# Editing a minibinder against peptide deformylase

Target, peptide deformylase: MAYREIRKDGDDVLRKKSRPVDVIDNKIFTLLDDMADTMYKADGVGLAAPQVGILKRVVVIDVGNGLFEMINPVILEQSGQQDGIEGCLSIPGTSGDVVRPMHVKAKYTDRNGETVIIEAEELFARAICHELDHLDGILYKDKAHKMYTPKEIEEMQK

Starting binder: DEEEEILRAWLRAKVKEALAEGFTSQELLRLFYSFGEKQVSKGFDPRTIRKVVFEFMTLYLKF

This is the structural model for those sequences.
Amino acid sequence: MAYREIRKDGDDVLRKKSRPVDVIDNKIFTLLDDMADTMYKADGVGLAAPQVGILKRVVVIDVGNGLFEMINPVILEQSGQQDGIEGCLSIPGTSGDVVRPMHVKAKYTDRNGETVIIEAEELFARAICHELDHLDGILYKDKAHKMYTPKEIEEMQK
Amino acid sequence: DEEEEILRAWLRAKVKEALAEGFTSQELLRLFYSFGEKQVSKGFDPRTIRKVVFEFMTLYLKF
């Protein structure tokens, strides 16, 4: 177990495309463990490997439905729309309104090398889209139709 | 509209109390899901409940 530094907006690593994982080995297991620990310590519900400086297609997500460890994830199908607020561990102090699919069908490989297909909706679908964007160097602010200042966020939370 | 405002007021109060107690995002998520289930059992419109709960979830979480 080790916490990793979360890279912040402005760091070039967040804009690079991550490469597929070819071999699932002890390095990948350690990365998955460290990413989950880092996500929970930072009180996030998702984290992508480029956010910890590793350009591999690996994400972890827990929106209250248990920890999902996704290797080489892809979206197979998406439908519907939802408009809602996103914040990102790599862009502290701001949030923005982002339109995402309401439903997502995703495929990934788990740590045991097995193919998993899931269907997600609402919050989980949003998290999947957010994390997979990181793998392509895309930040939520690129897709936001409105950004909020810290003061505006504070007012919405009152 | 009126149902929505009632749900918002109740949920805001619960979240404020939870944050004062130092709830993590995972603890807040359990609160949000439990709140939603309870309001369905009280006869509130499930679509309105999901809308209100979703708004609060996304406001307090980091993806």

Every structure and every change in binding described here is computed, not measured.

## Mutant 1

With Gln26Glu + Arg50Tyr + Leu59Glu, predicted affinity falls sharply from that of the starting design, which remains the reference. The mutant cannot be placed reliably, so only the old contacts offer clues. Binder Gln26 hydrogen-bonds to the backbone of target Asp62, Arg50 forms a salt bridge with target Glu122, and Leu59 rests against target Met156 and Gln157. A more negative binder plausibly suits this acidic surface poorly.

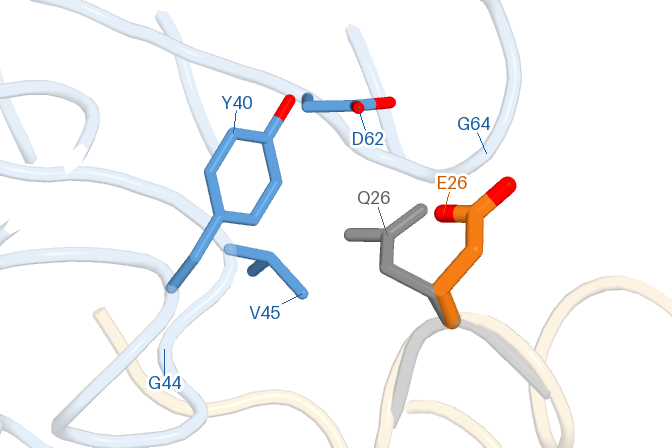
Gln26Glu laid onto the earlier pose near target Tyr40 and Asp62, with the old side chain gray, the new one orange and target residues blue. Throughout, dashed lines are the polar contacts of just the one model drawn; the text goes by what most predictions agree on, which may be fewer bonds.

## Mutant 2

Arg12Glu + Gln26Ser + Arg50Ser brings a large fall in predicted affinity. Each binder helix loses a polar contact: position 12 its hydrogen bond to the backbone of target Lys158, position 26 its bond to target Asp62, and position 50 its salt bridge. The short Ser26 also scarcely reaches target Tyr40. Any of these losses may contribute.

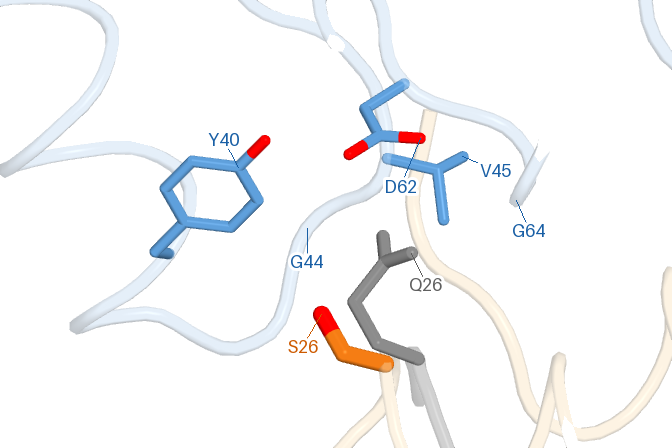
Gln26Ser beside target Tyr40 and Asp62.

## Mutant 3

For Ser25Ala + Tyr60Phe, predicted affinity falls. Each edit removes a hydroxyl and its hydrogen bonding, to target Asp43 and Gln157 respectively. Binder Ala25 still bonds to Asp43 through its own backbone, and Phe60 still lies against target Gln157. The lost bonds may matter in this setting, but the pairing does not show that either hydroxyl is essential.

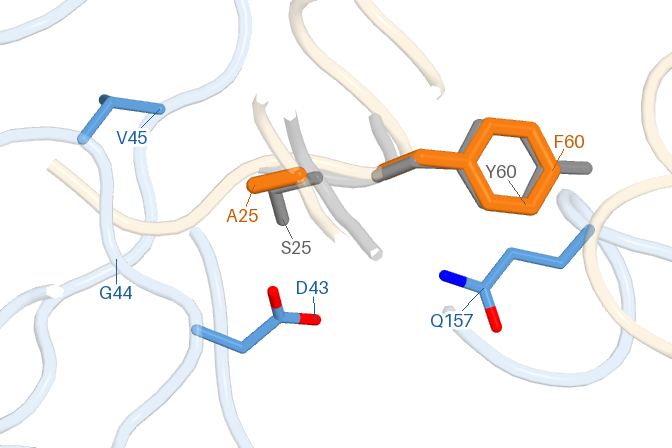
Ser25Ala and Tyr60Phe with target Asp43 and Gln157.

## Mutant 4

Asp1Ser + Leu29Ala leaves predicted affinity about level, and the reference stands. Binder position 1 has no lasting contact. In helix 2, Ala29 gives up most of leucine's packing against target Val63 and Gly64, while binder Gln26 gains contacts with target Gly44, Asp62 and Gly64, which may compensate.

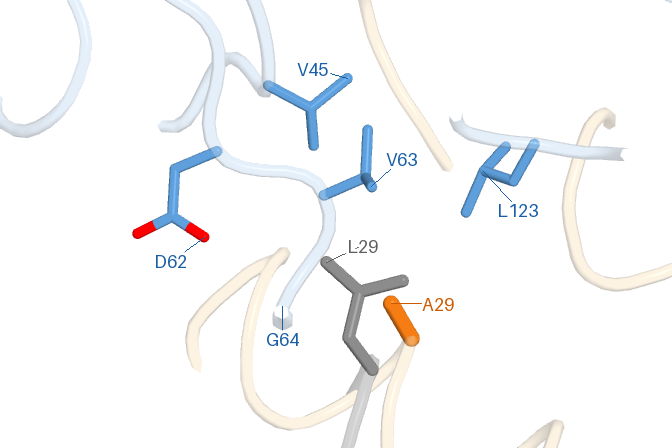
Leu29Ala facing target Val63, Gly64 and Leu123.

## Mutant 5

With Leu29Tyr + Thr58Trp + Tyr60Gln, predicted affinity falls. The new rings cover more surface, Tyr29 reaching target Leu123 and Trp58 spreading to target Asp83, Gly84 and Leu123. However, Gln60 only grazes target Gln157, and the backbone of binder Leu59 loses its bond to that residue. Added bulk apparently does not make up for loosening this end of helix 3.

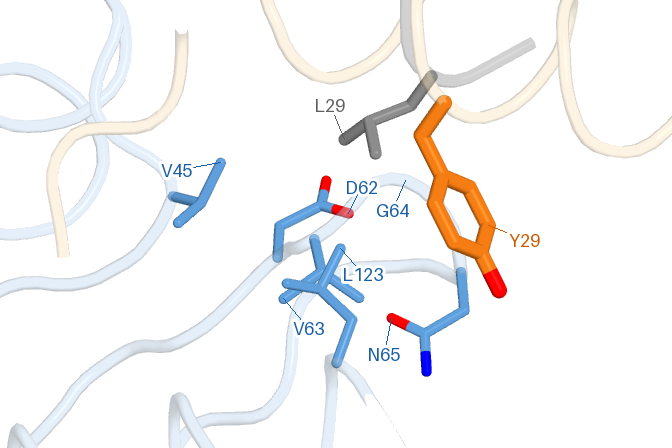
Leu29Tyr near target Val63, Gly64 and Leu123.

## Mutant 6

Tyr33Asp + Met57Gln makes little difference to predicted affinity and is not kept. Binder position 33 loses its hydrogen bond to the backbone of target Val63, which suggests that the bond is dispensable. Gln57, similar in length to methionine, preserves the contact with target Leu123.

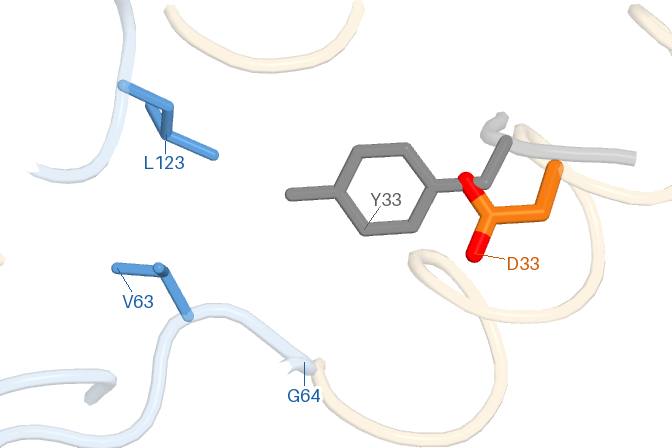
Tyr33Asp with target Val63, Gly64 and Leu123.

## Mutant 7

After Arg12Lys + Leu29Ala + Phe54Leu, predicted affinity is essentially unchanged, as is the reference. Lys12, still long and positive, keeps the bond to target Lys158. Binder Ala29 again sheds packing as its neighbour Gln26 gains contacts. In helix 3, Leu54 settles against target Glu122, whereas phenylalanine only skims the surface.

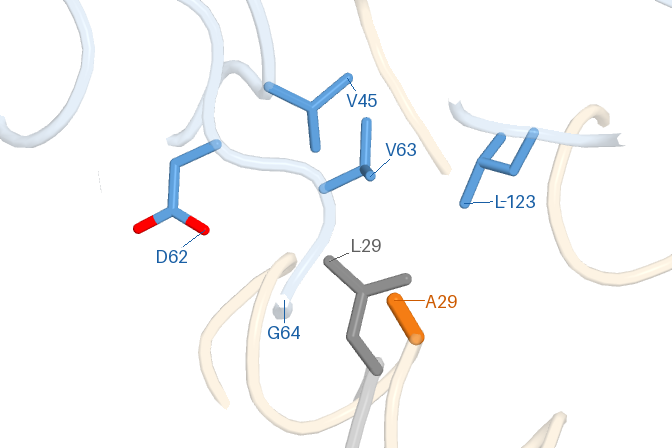
Leu29Ala beside target Asp62, Val63 and Gly64.

## Mutant 8

With Ser25Tyr + Tyr60Thr, predicted affinity falls steeply. No trustworthy pose emerges, so the explanation is tentative. Binder Ser25 sits close against target Asp43, where a ring may not fit, and threonine may be too short to replace tyrosine against target Gln157.

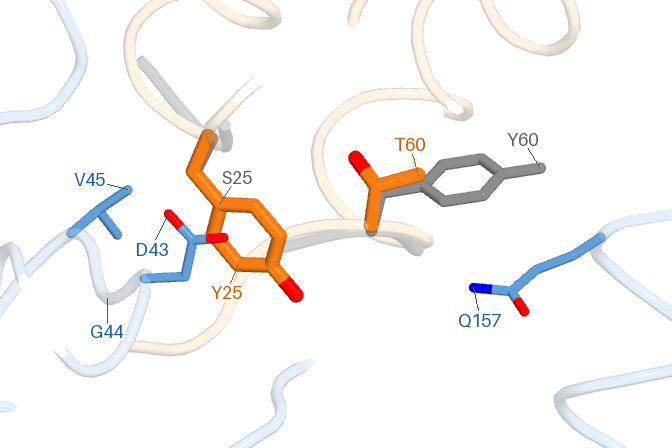
Ser25Tyr and Tyr60Thr with target Asp43 and Gln157.

## Mutant 9

Ser25Thr + Leu29Lys + Phe54Tyr produces a large fall in predicted affinity. New polar contacts do form: Lys29 makes a salt bridge with target Asp62, and Tyr54 hydrogen-bonds to target Gln82 and Arg126. Yet Thr25 lacks serine's side-chain bonds to target Asp43, binder Gln26 loses its bond to target Asp62, and binder Leu61 leaves target Leu123. The new pairs may not repay these losses and the cost of taking polar groups out of water.

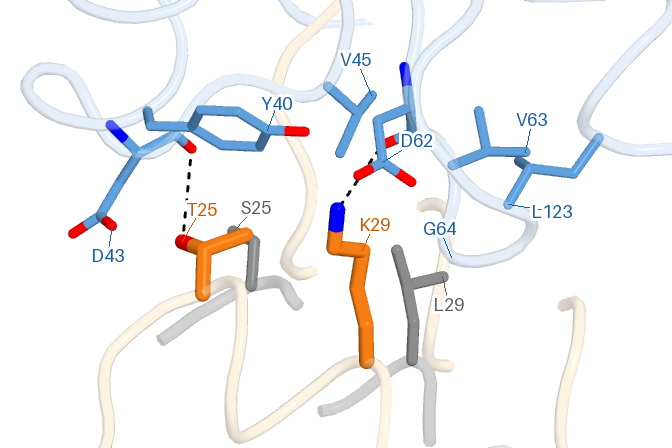
Leu29Lys and Ser25Thr near target Asp43, Asp62 and Val63.

## Mutant 10

With Tyr33His + Lys62Thr, predicted affinity rises, and this mutant becomes the reference. In the binder's terminal loop, Thr62 keeps the backbone bond to target Val45 and lies against target Cys88 and Leu89 instead of Gly87 and Leu89. A compact, uncharged side chain may fit better there. His33 makes no lasting contact, and binder Arg50 loses its salt bridge, so the loop is the more visible explanation, though neither edit is tested alone.

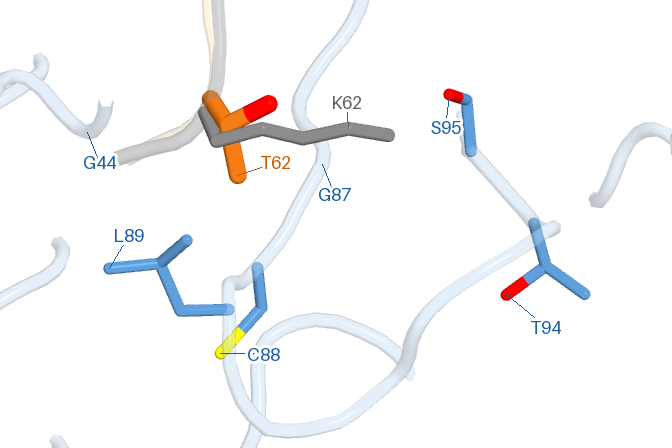
Lys62Thr beside target Gly87, Cys88 and Leu89.

## Mutant 11

For Ser25Ala + Phe44Tyr + Thr62Lys, predicted affinity falls. Ala25 loses the hydroxyl bonds to target Asp43, and Lys62 shifts from target Cys88 back to Gly87. Binder position 44 stays off the target with either ring, making the other edits likelier causes.

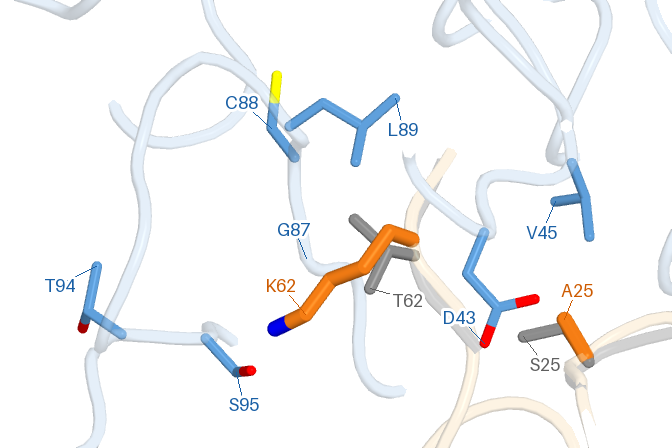
Thr62Lys and Ser25Ala with target Asp43, Gly87, Cys88 and Leu89.

## Mutant 12

Phe54Leu + Phe56Thr + Tyr60Phe gives a rise in predicted affinity, and all three edits enter the reference. Leu54 nestles against target Glu122 and Leu123, which the ring only brushes. Phe60 stays against target Gln157 without a hydroxyl, and binder Thr56 has no stable contact. Binder Arg50 regains its salt bridge, and Arg12 adds a bond to the backbone of target Met156. Helix 3 may simply seat better.

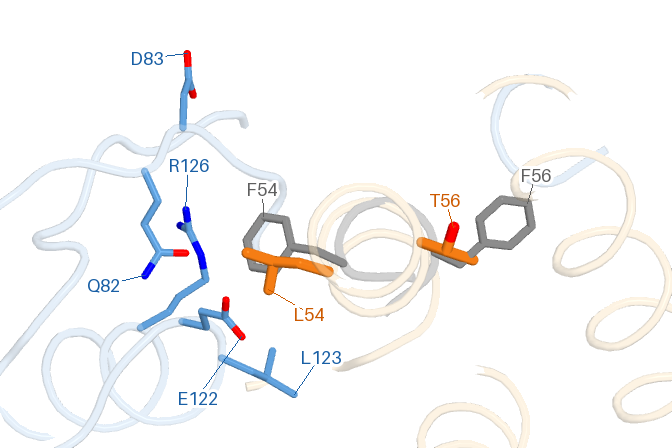
Phe54Leu and Phe56Thr with target Glu122, Leu123 and Arg126.

## Mutant 13

After Leu29Ala + Thr62Lys, predicted affinity falls. Ala29 largely lets go of target Val63 and Gly64, Lys62 gives up target Cys88, and binder Thr58 comes off target Ile85. Ala29 is tolerated in mutants 4 and 7, so suspicion rests on the lysine or the combination.

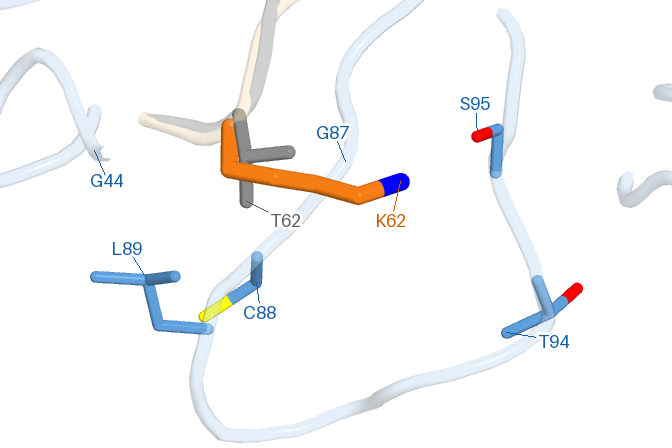
Thr62Lys near target Gly87, Cys88 and Leu89.

## Mutant 14

Arg12Ile + Leu29Ala + Thr62Lys makes predicted affinity fall. Binder positions 29 and 62 behave as in mutant 13. Ile12 touches target Gln157, but its hydrocarbon side chain cannot reproduce arginine's hydrogen bonds to the target backbone. Binder Met57 also loses target Leu123, leaving several possible causes.

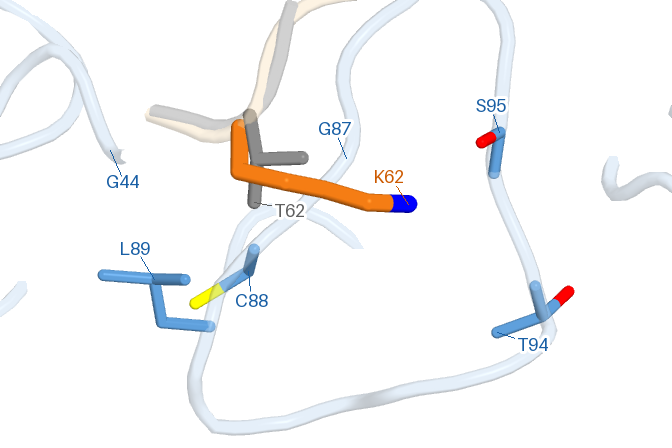
Thr62Lys with target Gly44, Cys88 and Leu89.

## Mutant 15

With Lys16Asn + Gln39Lys, predicted affinity falls. In helix 1, Asn16 gains a hydrogen bond to the backbone of target Gln157, while binder Arg12 loses its bond to target Met156. Binder position 39 has no lasting contact before or after. This exchange does not clearly explain the result.

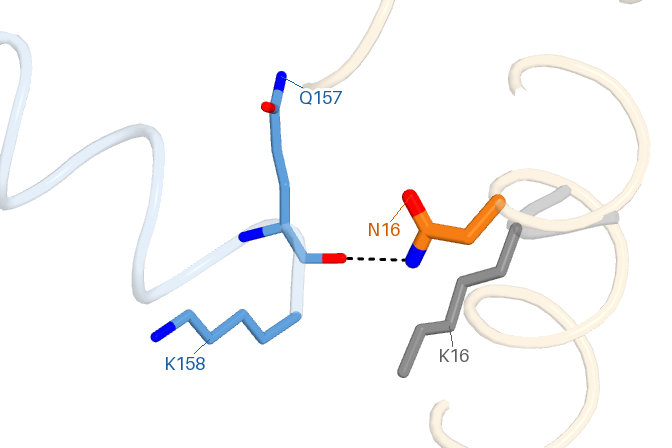
Lys16Asn beside target Gln157 and Lys158.

## Mutant 16

Arg12Asp + Thr58Ser + Phe60Glu leads to a fall in predicted affinity. Ser58 still meets target Ile85, but the short Asp12 no longer holds the target, Glu60 hardly reaches target Gln157, and binder Leu59 loses its backbone bond there. Carboxylates seem poor substitutes for a long hydrogen-bond donor and a broad ring.

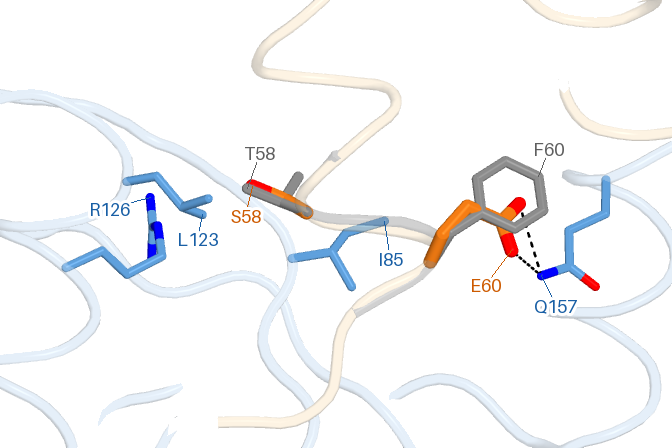
Thr58Ser and Phe60Glu with target Ile85 and Gln157.

## Mutant 17

For Met57Gln + Thr62Lys, predicted affinity holds roughly steady, and the reference stays. Gln57 touches target Leu123 only lightly, and Lys62 again trades target Cys88 for Gly87. Lysine here therefore does not always bring a net loss; the glutamine might offset it, though the contacts do not show how.

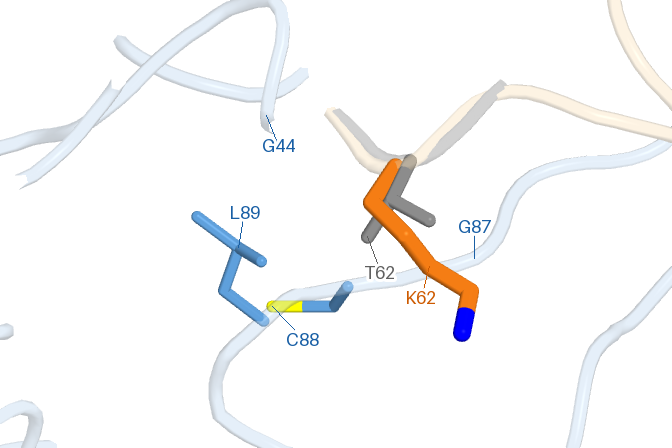
Thr62Lys alongside target Gly87, Cys88 and Leu89.

## Mutant 18

After Lys16Asn + Ser25Ala + Met57Gln, predicted affinity rises, making this the new reference. Asn16 bonds to the backbone of target Gln157, and this time binder Arg12 keeps its bond to target Met156 while gaining packing against Gln157 and Lys158. Ala25 retains its backbone bond to target Asp43, and Gln57 rests on target Leu123. Each edit appears earlier in a mutant that does not improve, so their value seems to depend on context.

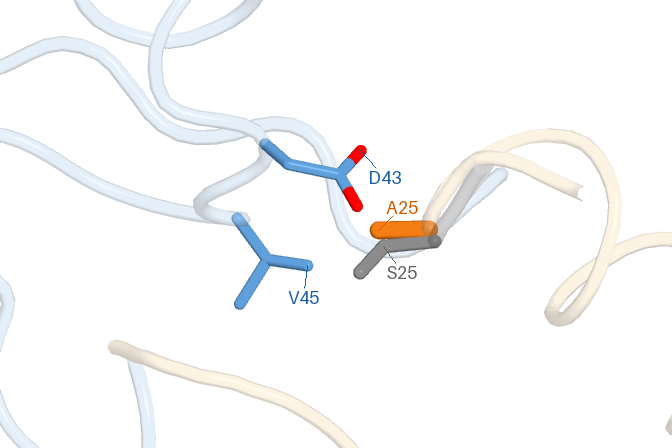
Ser25Ala beside target Asp43 and Val45.

## Mutant 19

With Gln26Val + Leu54Tyr + Leu61Phe, predicted affinity falls sharply. Val26 still touches target Tyr40 and Asp62 but has no side-chain amide to bond to the latter's backbone. Phe61 only brushes target Val45, where leucine packs. Tyr54 bonds to target Gln82 and Arg126, as in mutant 9, and again these additions accompany a large loss.

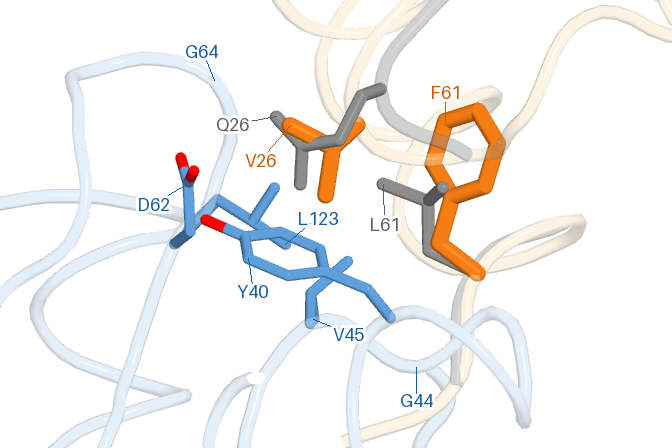
Gln26Val and Leu61Phe near target Tyr40, Val45 and Asp62.

## The resulting design

Mutant 18 is the best design, with predicted affinity far above that of the start. It carries Lys16Asn + Ser25Ala + Tyr33His + Phe54Leu + Phe56Thr + Met57Gln + Tyr60Phe + Lys62Thr.

Final binder: DEEEEILRAWLRAKVNEALAEGFTAQELLRLFHSFGEKQVSKGFDPRTIRKVVLETQTLFLTF

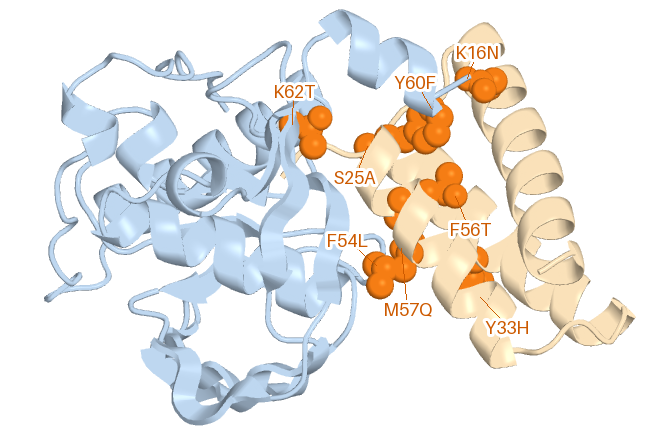
The final complex, with the target pale blue, the binder pale orange and side chains that differ from the start as orange spheres.

## What the target wants

The predictions favor hydrogen bonds to the target's backbone, supported by snug packing, although grouped edits make each preference an inference. In binder helix 1, they favor a long positive donor at 12, with Asn16 beside it, facing target Met156 to Lys158. Helix 2 does best with serine or alanine at 25 against target Asp43, and glutamine at 26 against target Tyr40 and Asp62. Every mutant that replaces this glutamine fares far worse.

In binder helix 3, the favored residues are Arg50 and Leu54 at target Glu122 and Leu123, Thr58 at target Ile85, and Leu59 with an aromatic ring at 60 near target Gln157. The binder's tail places Leu61 on target Val45 and a compact Thr62 on target Cys88 and Leu89. Binder Phe63 sits among target Val45, Glu86, Leu123, Arg126, Ala127 and His130; it looks like an anchor but is never varied.

Binder positions 33 and 57 are more forgiving, and 29 sometimes tolerates alanine. The predictions disfavor combinations with acidic residues at binder positions 12, 26, 59 or 60, larger side chains at 25, 29, 58 or 61, or tyrosine at 54. New contacts are no guarantee of improvement when established ones are lost.